The target is an Exportin-1/Importin-beta-like domain-containing protein from Mesangiospermae.

Target sequence: MLIKHFAGQHFQILLPKILECLSMNFLLYQRHDCFLRTAANMIEEFGHKEEYSVVCVRTIETFSSAASLSNLNSSYTCDQEPDLIEAYANFTSAFIRCCPKEAIVASRSLLELSFQKAAICSTAMHQGAALVAISYMSCFFDASLTDVLESPECPSDESRGAVLVQILARCGEGLMFNVFYALLGVSALSRVHKSATMLQKLAALCSLCERTMWKGILCWDSLCGWLQTTVLQDAASDYLHSRTGDNCRNHPGYMQGKGGRTLKRVIRDFAESHRNVPTPYIDSRWSCRQQLS

Starting minibinder, 83 residues: GKKEEEADRLLDEIEDLFDEIIDYLARYKYPTPAEKAKLDELVARAIRLIEKAFDEYPKQLDAHDKDFLRDIVPEAEYRAATR

A model of the two together, with the target as the first chain:
């Protein structure tokens, strides 16, 4: 059949082939970050249609396999591949924001792995890689907040929100550990701010879920448990426990104003109190635990 | 307090704008002139809001607020220059 030659229709036919070409060339040609960045741009412009679900899934599978995400097990290993981490985090953020829910549901195991690795990468010394990793995890919270708000009384297993909120419920302790590990010694102002904003979004999500049928998956006690586990098992953590408990218990950071700002100030005060003051006990324990996350 | 509440809202707006600037820098590694102009617009708006905060709410800003407000524009410019 002769294909009608409209620019938009031409591009819709070509999009799957372009994405396949980008992912195969990434695999074949030294994993250049330009392939990931180009794929991210195409998904942001054109990835929302259900007809692209299959190619979007294959694209993230190929990029994830070729990127060897399983090797990202410490801040050190993350620092060996900063451009790759930046491009991959940017791509997977676009995937969550823009791809059809069927692609997200089909990719749940990769998204969980990528979230776990982003938490580790947020501790990288390379500031650009760390910031994009934090932004990627914030993307999970933003998408989850959107989906819980849209369907507060009907958590469906076949929704983007259900996939993402379940990942957060399973990965929250590891997230909390790595964020506070990063705050202990290597955090520039922008990273501290991004981490605080991310934790504010997590608190808002837990509070929202608490007031809805999502409470069975993620609730306020989840957040408080992760903080208490991190705080009580760390010699430097008594300060943080006394300061974060009230913010986590009753007033989520999603609300603007004094309540949300109080949580951000507690996190900033923690970072400033502990910035560049390593202790052998803290460094050894956090490094060992990061490896196991 | 209405003044304290107004300052809190302004600080929230500035914090949101700083997040937008940081995300923009992370997303556009190789910005076009139009993308650079958008970044410059965001930074200019941040400067105006920061000046408003110091001018209109000096008693409502604590030491952490003042340090944050003084640091965010140089931080954004530093990160733009190192990309």

All structures and shifts in binding described here are computed predictions, not measurements.

## Mutant 1: I72V

With I72V, predicted binding is much weaker than for the starting design. I72, in binder helix 3, has no steady contact with the target, yet removing one methyl group leaves the binder without a reliable placement. It may support the binder's own packing, but the contacts don't explain the loss.

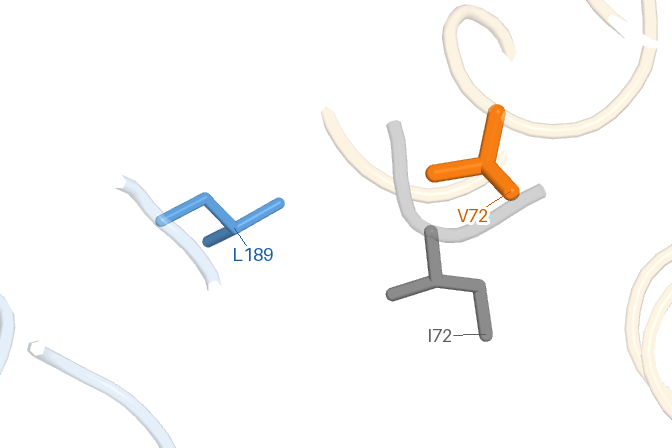
I72V overlaid on the earlier pose near target L189, with the old side chain gray, the new one orange and the target blue. Here and below, any dashes link polar atoms that lie close in one sampled model; a bond that most other predictions lack is treated as absent in the text.

## Mutant 2: F18L

F18L is predicted to be deleterious. In helix 1, the phenylalanine rests against target S190 and H193, whereas leucine reaches only H193. The broad ring probably covers this patch better than a smaller, branched side chain can.

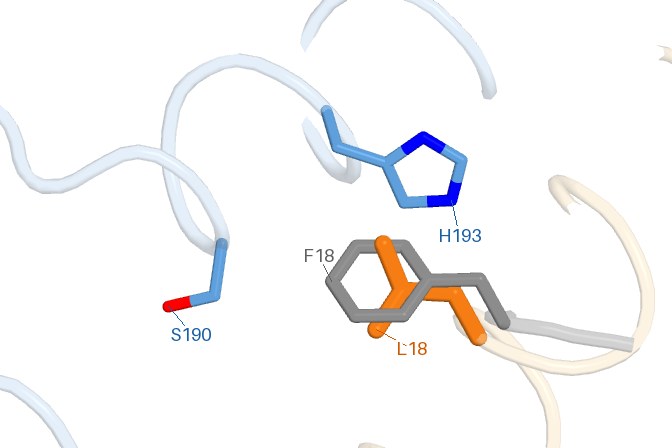
F18L beside target S190 and H193.

## Mutant 3: E15F/I72V

E15F/I72V is a far poorer predicted binder and cannot be placed with confidence. E15, in helix 1, normally lies against target H193 and forms a salt bridge with target K264, which phenylalanine cannot do. Since I72V causes a large loss alone, the effect of E15F is unknown.

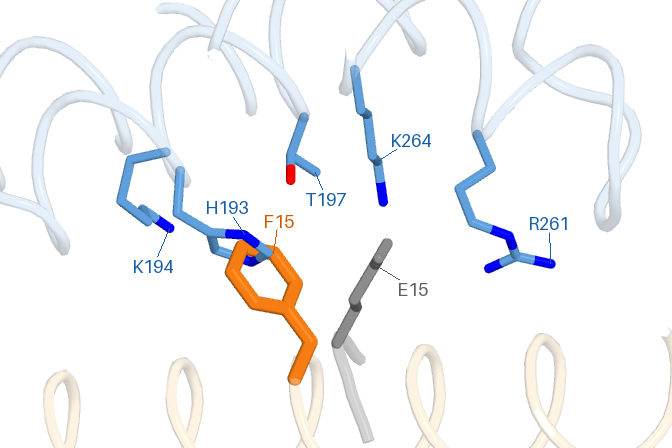
E15F overlaid on the earlier pose, among target H193, K194, T197, R261 and K264.

## Mutant 4: D16N/D67K

Predicted affinity is higher for D16N/D67K, which replaces the start as the working design. Neither position 16 in helix 1 nor position 67 in helix 3 steadily touches the target, before or after. Elsewhere, binder F18 gains contact with target L189, D19 with target K194, and K29 forms a salt bridge with target E86. Binder H64 loses its hydrogen bond to target D269, and D71 eases off target L189.

Removing two carboxylates may relieve repulsion along these acidic helices, although neither change can be credited separately.

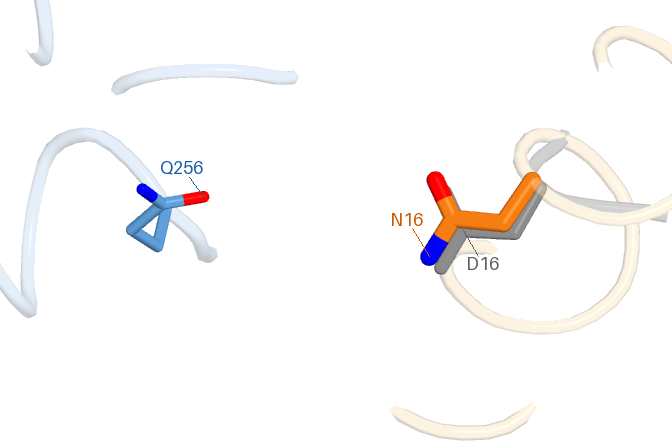
D16N near target Q256.

## Mutant 5: K3A/Q60E

K3A/Q60E has weaker predicted binding than the working design. Position 3 in helix 1 and position 60 in a loop both lie away from the target. Binder D19 shifts from target K194 to H193, and F18 loses target L189. The effect looks indirect, perhaps because both changes make the binder more negative.

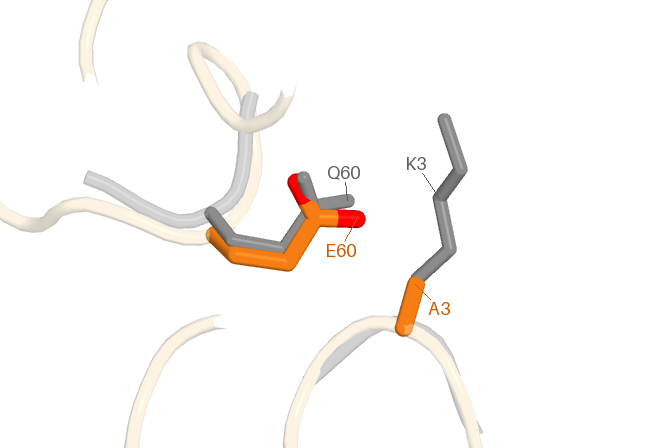
K3A and Q60E, with no target residue near enough to show.

## Mutant 6: R27D

R27D lowers predicted affinity sharply. Near the end of helix 1, R27 forms a salt bridge with target E44 and a backbone hydrogen bond with target R37, though it also sits near the like charge of target R97. Aspartate keeps neither bond and only grazes target N90, while binder A26 loses target V132. A short, negative side chain seems ill suited to a position that otherwise pairs with a glutamate.

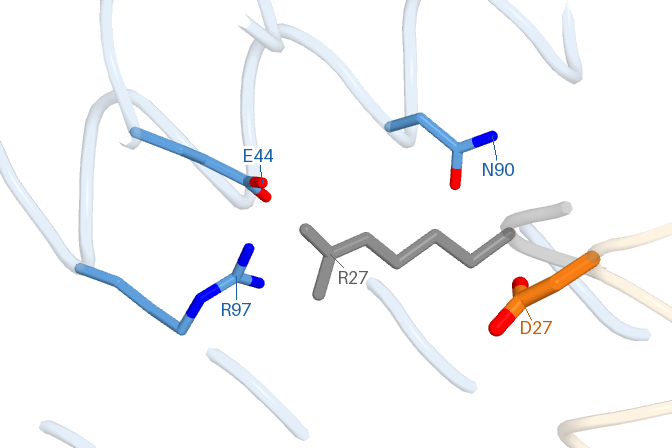
R27D with target E44, N90 and R97.

## Mutant 7: A81Y

A81Y makes a poorer predicted binder. Neither side chain at this helix 3 position holds a target contact. Binder E15 and F68 pick up target R268, while D19 loses its packing against target K194 and E75 against target L189. These mixed shifts offer no clear explanation.

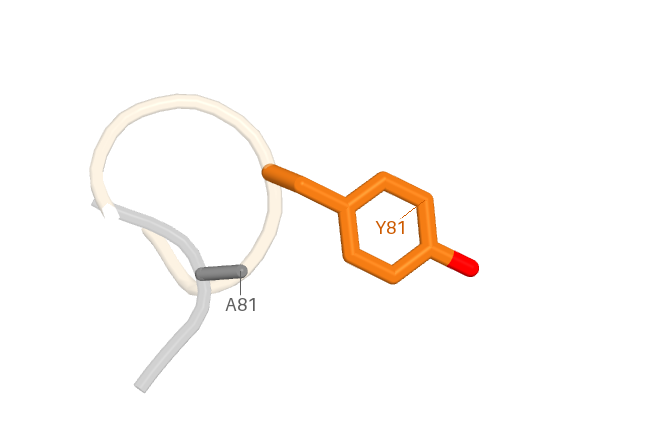
A81Y, with no target residue within drawing range.

## Mutant 8: D65V/D71I

D65V/D71I is predicted to be strongly deleterious, and its position on the target becomes uncertain. In helix 3 of the working design, D65 pairs with target R265 and D71 just brushes target L189. Valine cannot form that salt bridge, and two beta-branched residues may also destabilize the helix. Either change could be responsible.

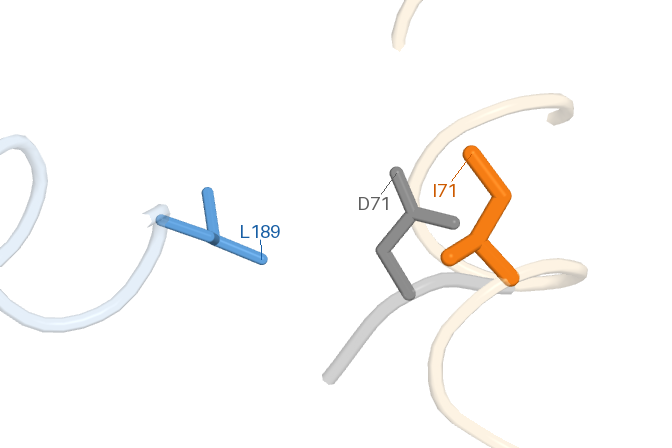
D71I overlaid on the earlier pose, next to target L189.

## Mutant 9: D23L/R79L

Predicted binding is weaker with D23L/R79L. In helix 1, D23 makes a hydrogen bond to target S135 and a salt bridge to target K194, while leucine merely leans on S135. In helix 3, R79 lies along target Q127 and L131, while its replacement only skims target G128 and L131. The binder also shifts on the target. Losing the polar bonds of D23 is a plausible cause, but that change is not isolated.

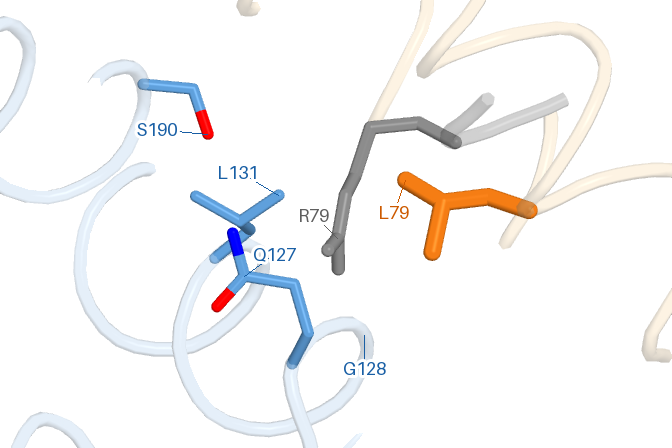
R79L with target Q127, G128, L131 and S190.

## Mutant 10: R27K/R79L

R27K/R79L is a much better predicted binder and becomes the working design. K27 keeps the salt bridge to target E44, and in this model it loses both the backbone bond to target R37 and the close approach to target R97. L79 gives up the arginine's packing and only lightly touches target S190. Binder D12 gains target Q256 and F68 gains target R268, while D65 loses its bridge to target R265.

R79L also appears in the unfavorable D23L pair, which hints that lysine supplies the gain, perhaps by pairing with the glutamate at less cost in repulsion. Neither change is tested alone, however.

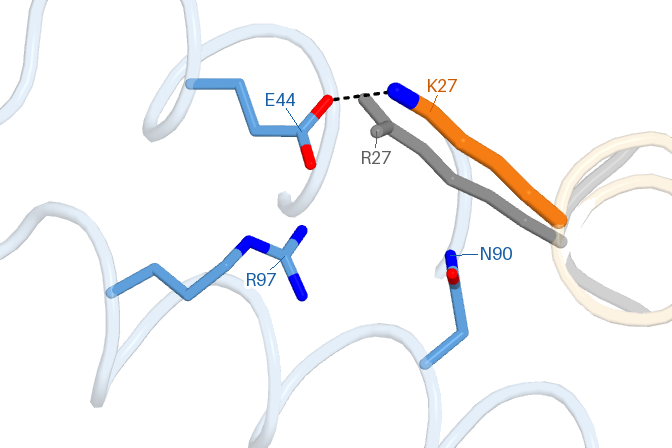
R27K with target E44, N90 and R97.

## Mutant 11: Y30R/D71S

For Y30R/D71S, predicted affinity is far lower. Y30, in the loop after helix 1, hydrogen-bonds to target D33 and sits against target R37. Arginine holds neither contact, and the nearby bridge from binder K27 to target E44 disappears too. Position 71 stays in marginal contact with target L189. This suggests that the trouble lies in the loop, where the target's arginine may repel the new one, though D71S could contribute.

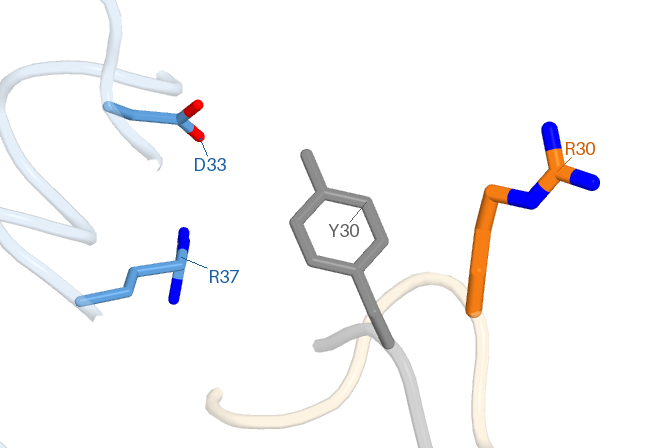
Y30R beside target D33 and R37.

## Mutant 12: F68V/E75R

F68V/E75R greatly weakens predicted binding. In helix 3, F68 spans target L189 and R268, whereas valine scarcely reaches R268. E75 hydrogen-bonds to both the backbone and the side chain of target S190, but arginine retains only contact with target L189. A new salt bridge from binder K67 to target E272 apparently cannot offset the combined loss of a ring and a hydrogen-bond acceptor.

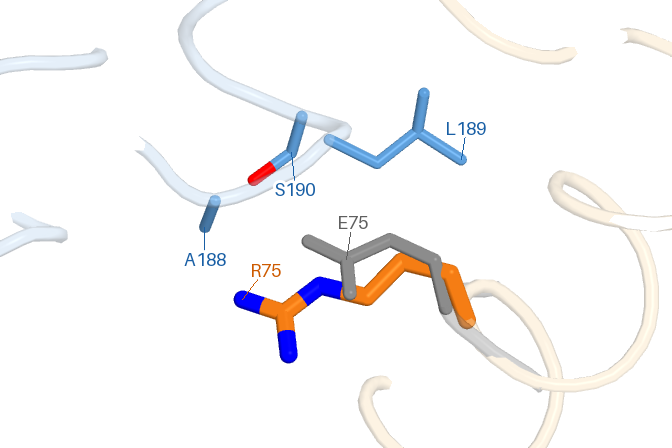
E75R with target A188, L189 and S190.

## Mutant 13: L25W

L25W is predicted to be beneficial and joins the working design. Leucine at this helix 1 position makes no lasting target contact, while tryptophan reaches target G128 and L131. Glycine's lack of a side chain probably lets the flat indole settle close to the target helix, with the leucine providing a hydrophobic neighbor. The gain comes despite binder F18 losing target S190.

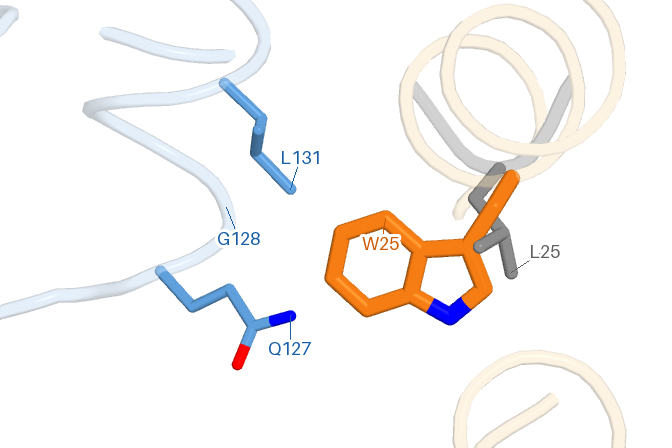
L25W with target Q127, G128 and L131.

## Mutant 14: D12N/E75L

D12N/E75L gives a much poorer predicted binder. D12, in helix 1, touches target Q256, hydrogen-bonds to the backbone of target G257 and forms a salt bridge with target R261. Asparagine keeps only packing against R261. L75 still touches target L189 and S190 but cannot make the glutamate's hydrogen bonds. Both sites thus keep some contact while losing polar bonds, which probably explains the drop, though their shares are unknown.

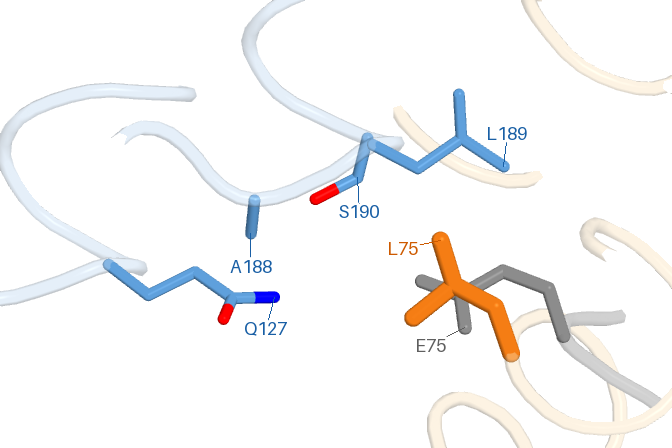
E75L with target Q127, A188, L189 and S190.

## What the predictions favor

The best design carries D16N/L25W/R27K/D67K/R79L. Its interface is confidently modelled, and its predicted binding is much stronger than that of the start.

Final sequence: GKKEEEADRLLDEIENLFDEIIDYWAKYKYPTPAEKAKLDELVARAIRLIEKAFDEYPKQLDAHDKKFLRDIVPEAEYLAATR

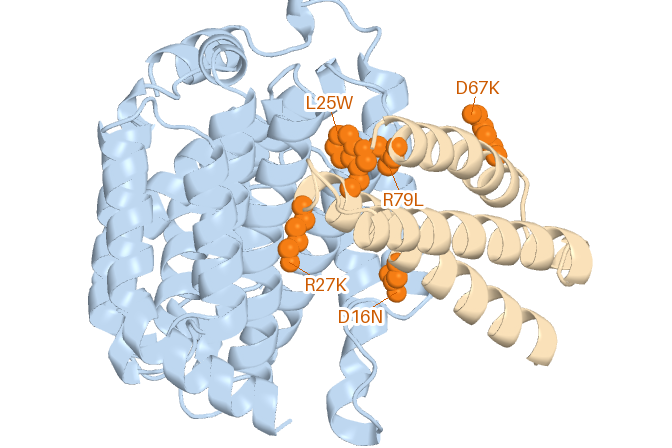
The final complex, with the target pale blue, the binder pale orange and the side chains that differ from the start as orange spheres.

The predictions favor a helix 1 that offers acidic side chains to the target's basic ones: binder D8 and D12 to R261, E15 to K264, and D19 and D23 to K194. Beside them belong large hydrophobic residues, with binder F18 against target L189 and H193, I22 against target L131, S190 and K194, and W25 over target G128 and L131.

Around the end of that helix, the preferred charge reverses. Binder K27 meets target E44, although target R97 is close again in the final model, and binder K29 meets target D83 and E86. Y30 adds a ring against target R37 and a hydrogen bond to target D33. On helix 3, the models favor keeping an aromatic residue at 68 and a glutamate at 75 to bond with target S190, though the evidence for positions 30, 68 and 75 comes from paired changes.

They argue against an acid at 27, smaller side chains at 18 or 72, tyrosine at 81, and trading polar bonds for simple packing. Residues without steady target contacts also deserve care, since changing them moves predicted binding in both directions.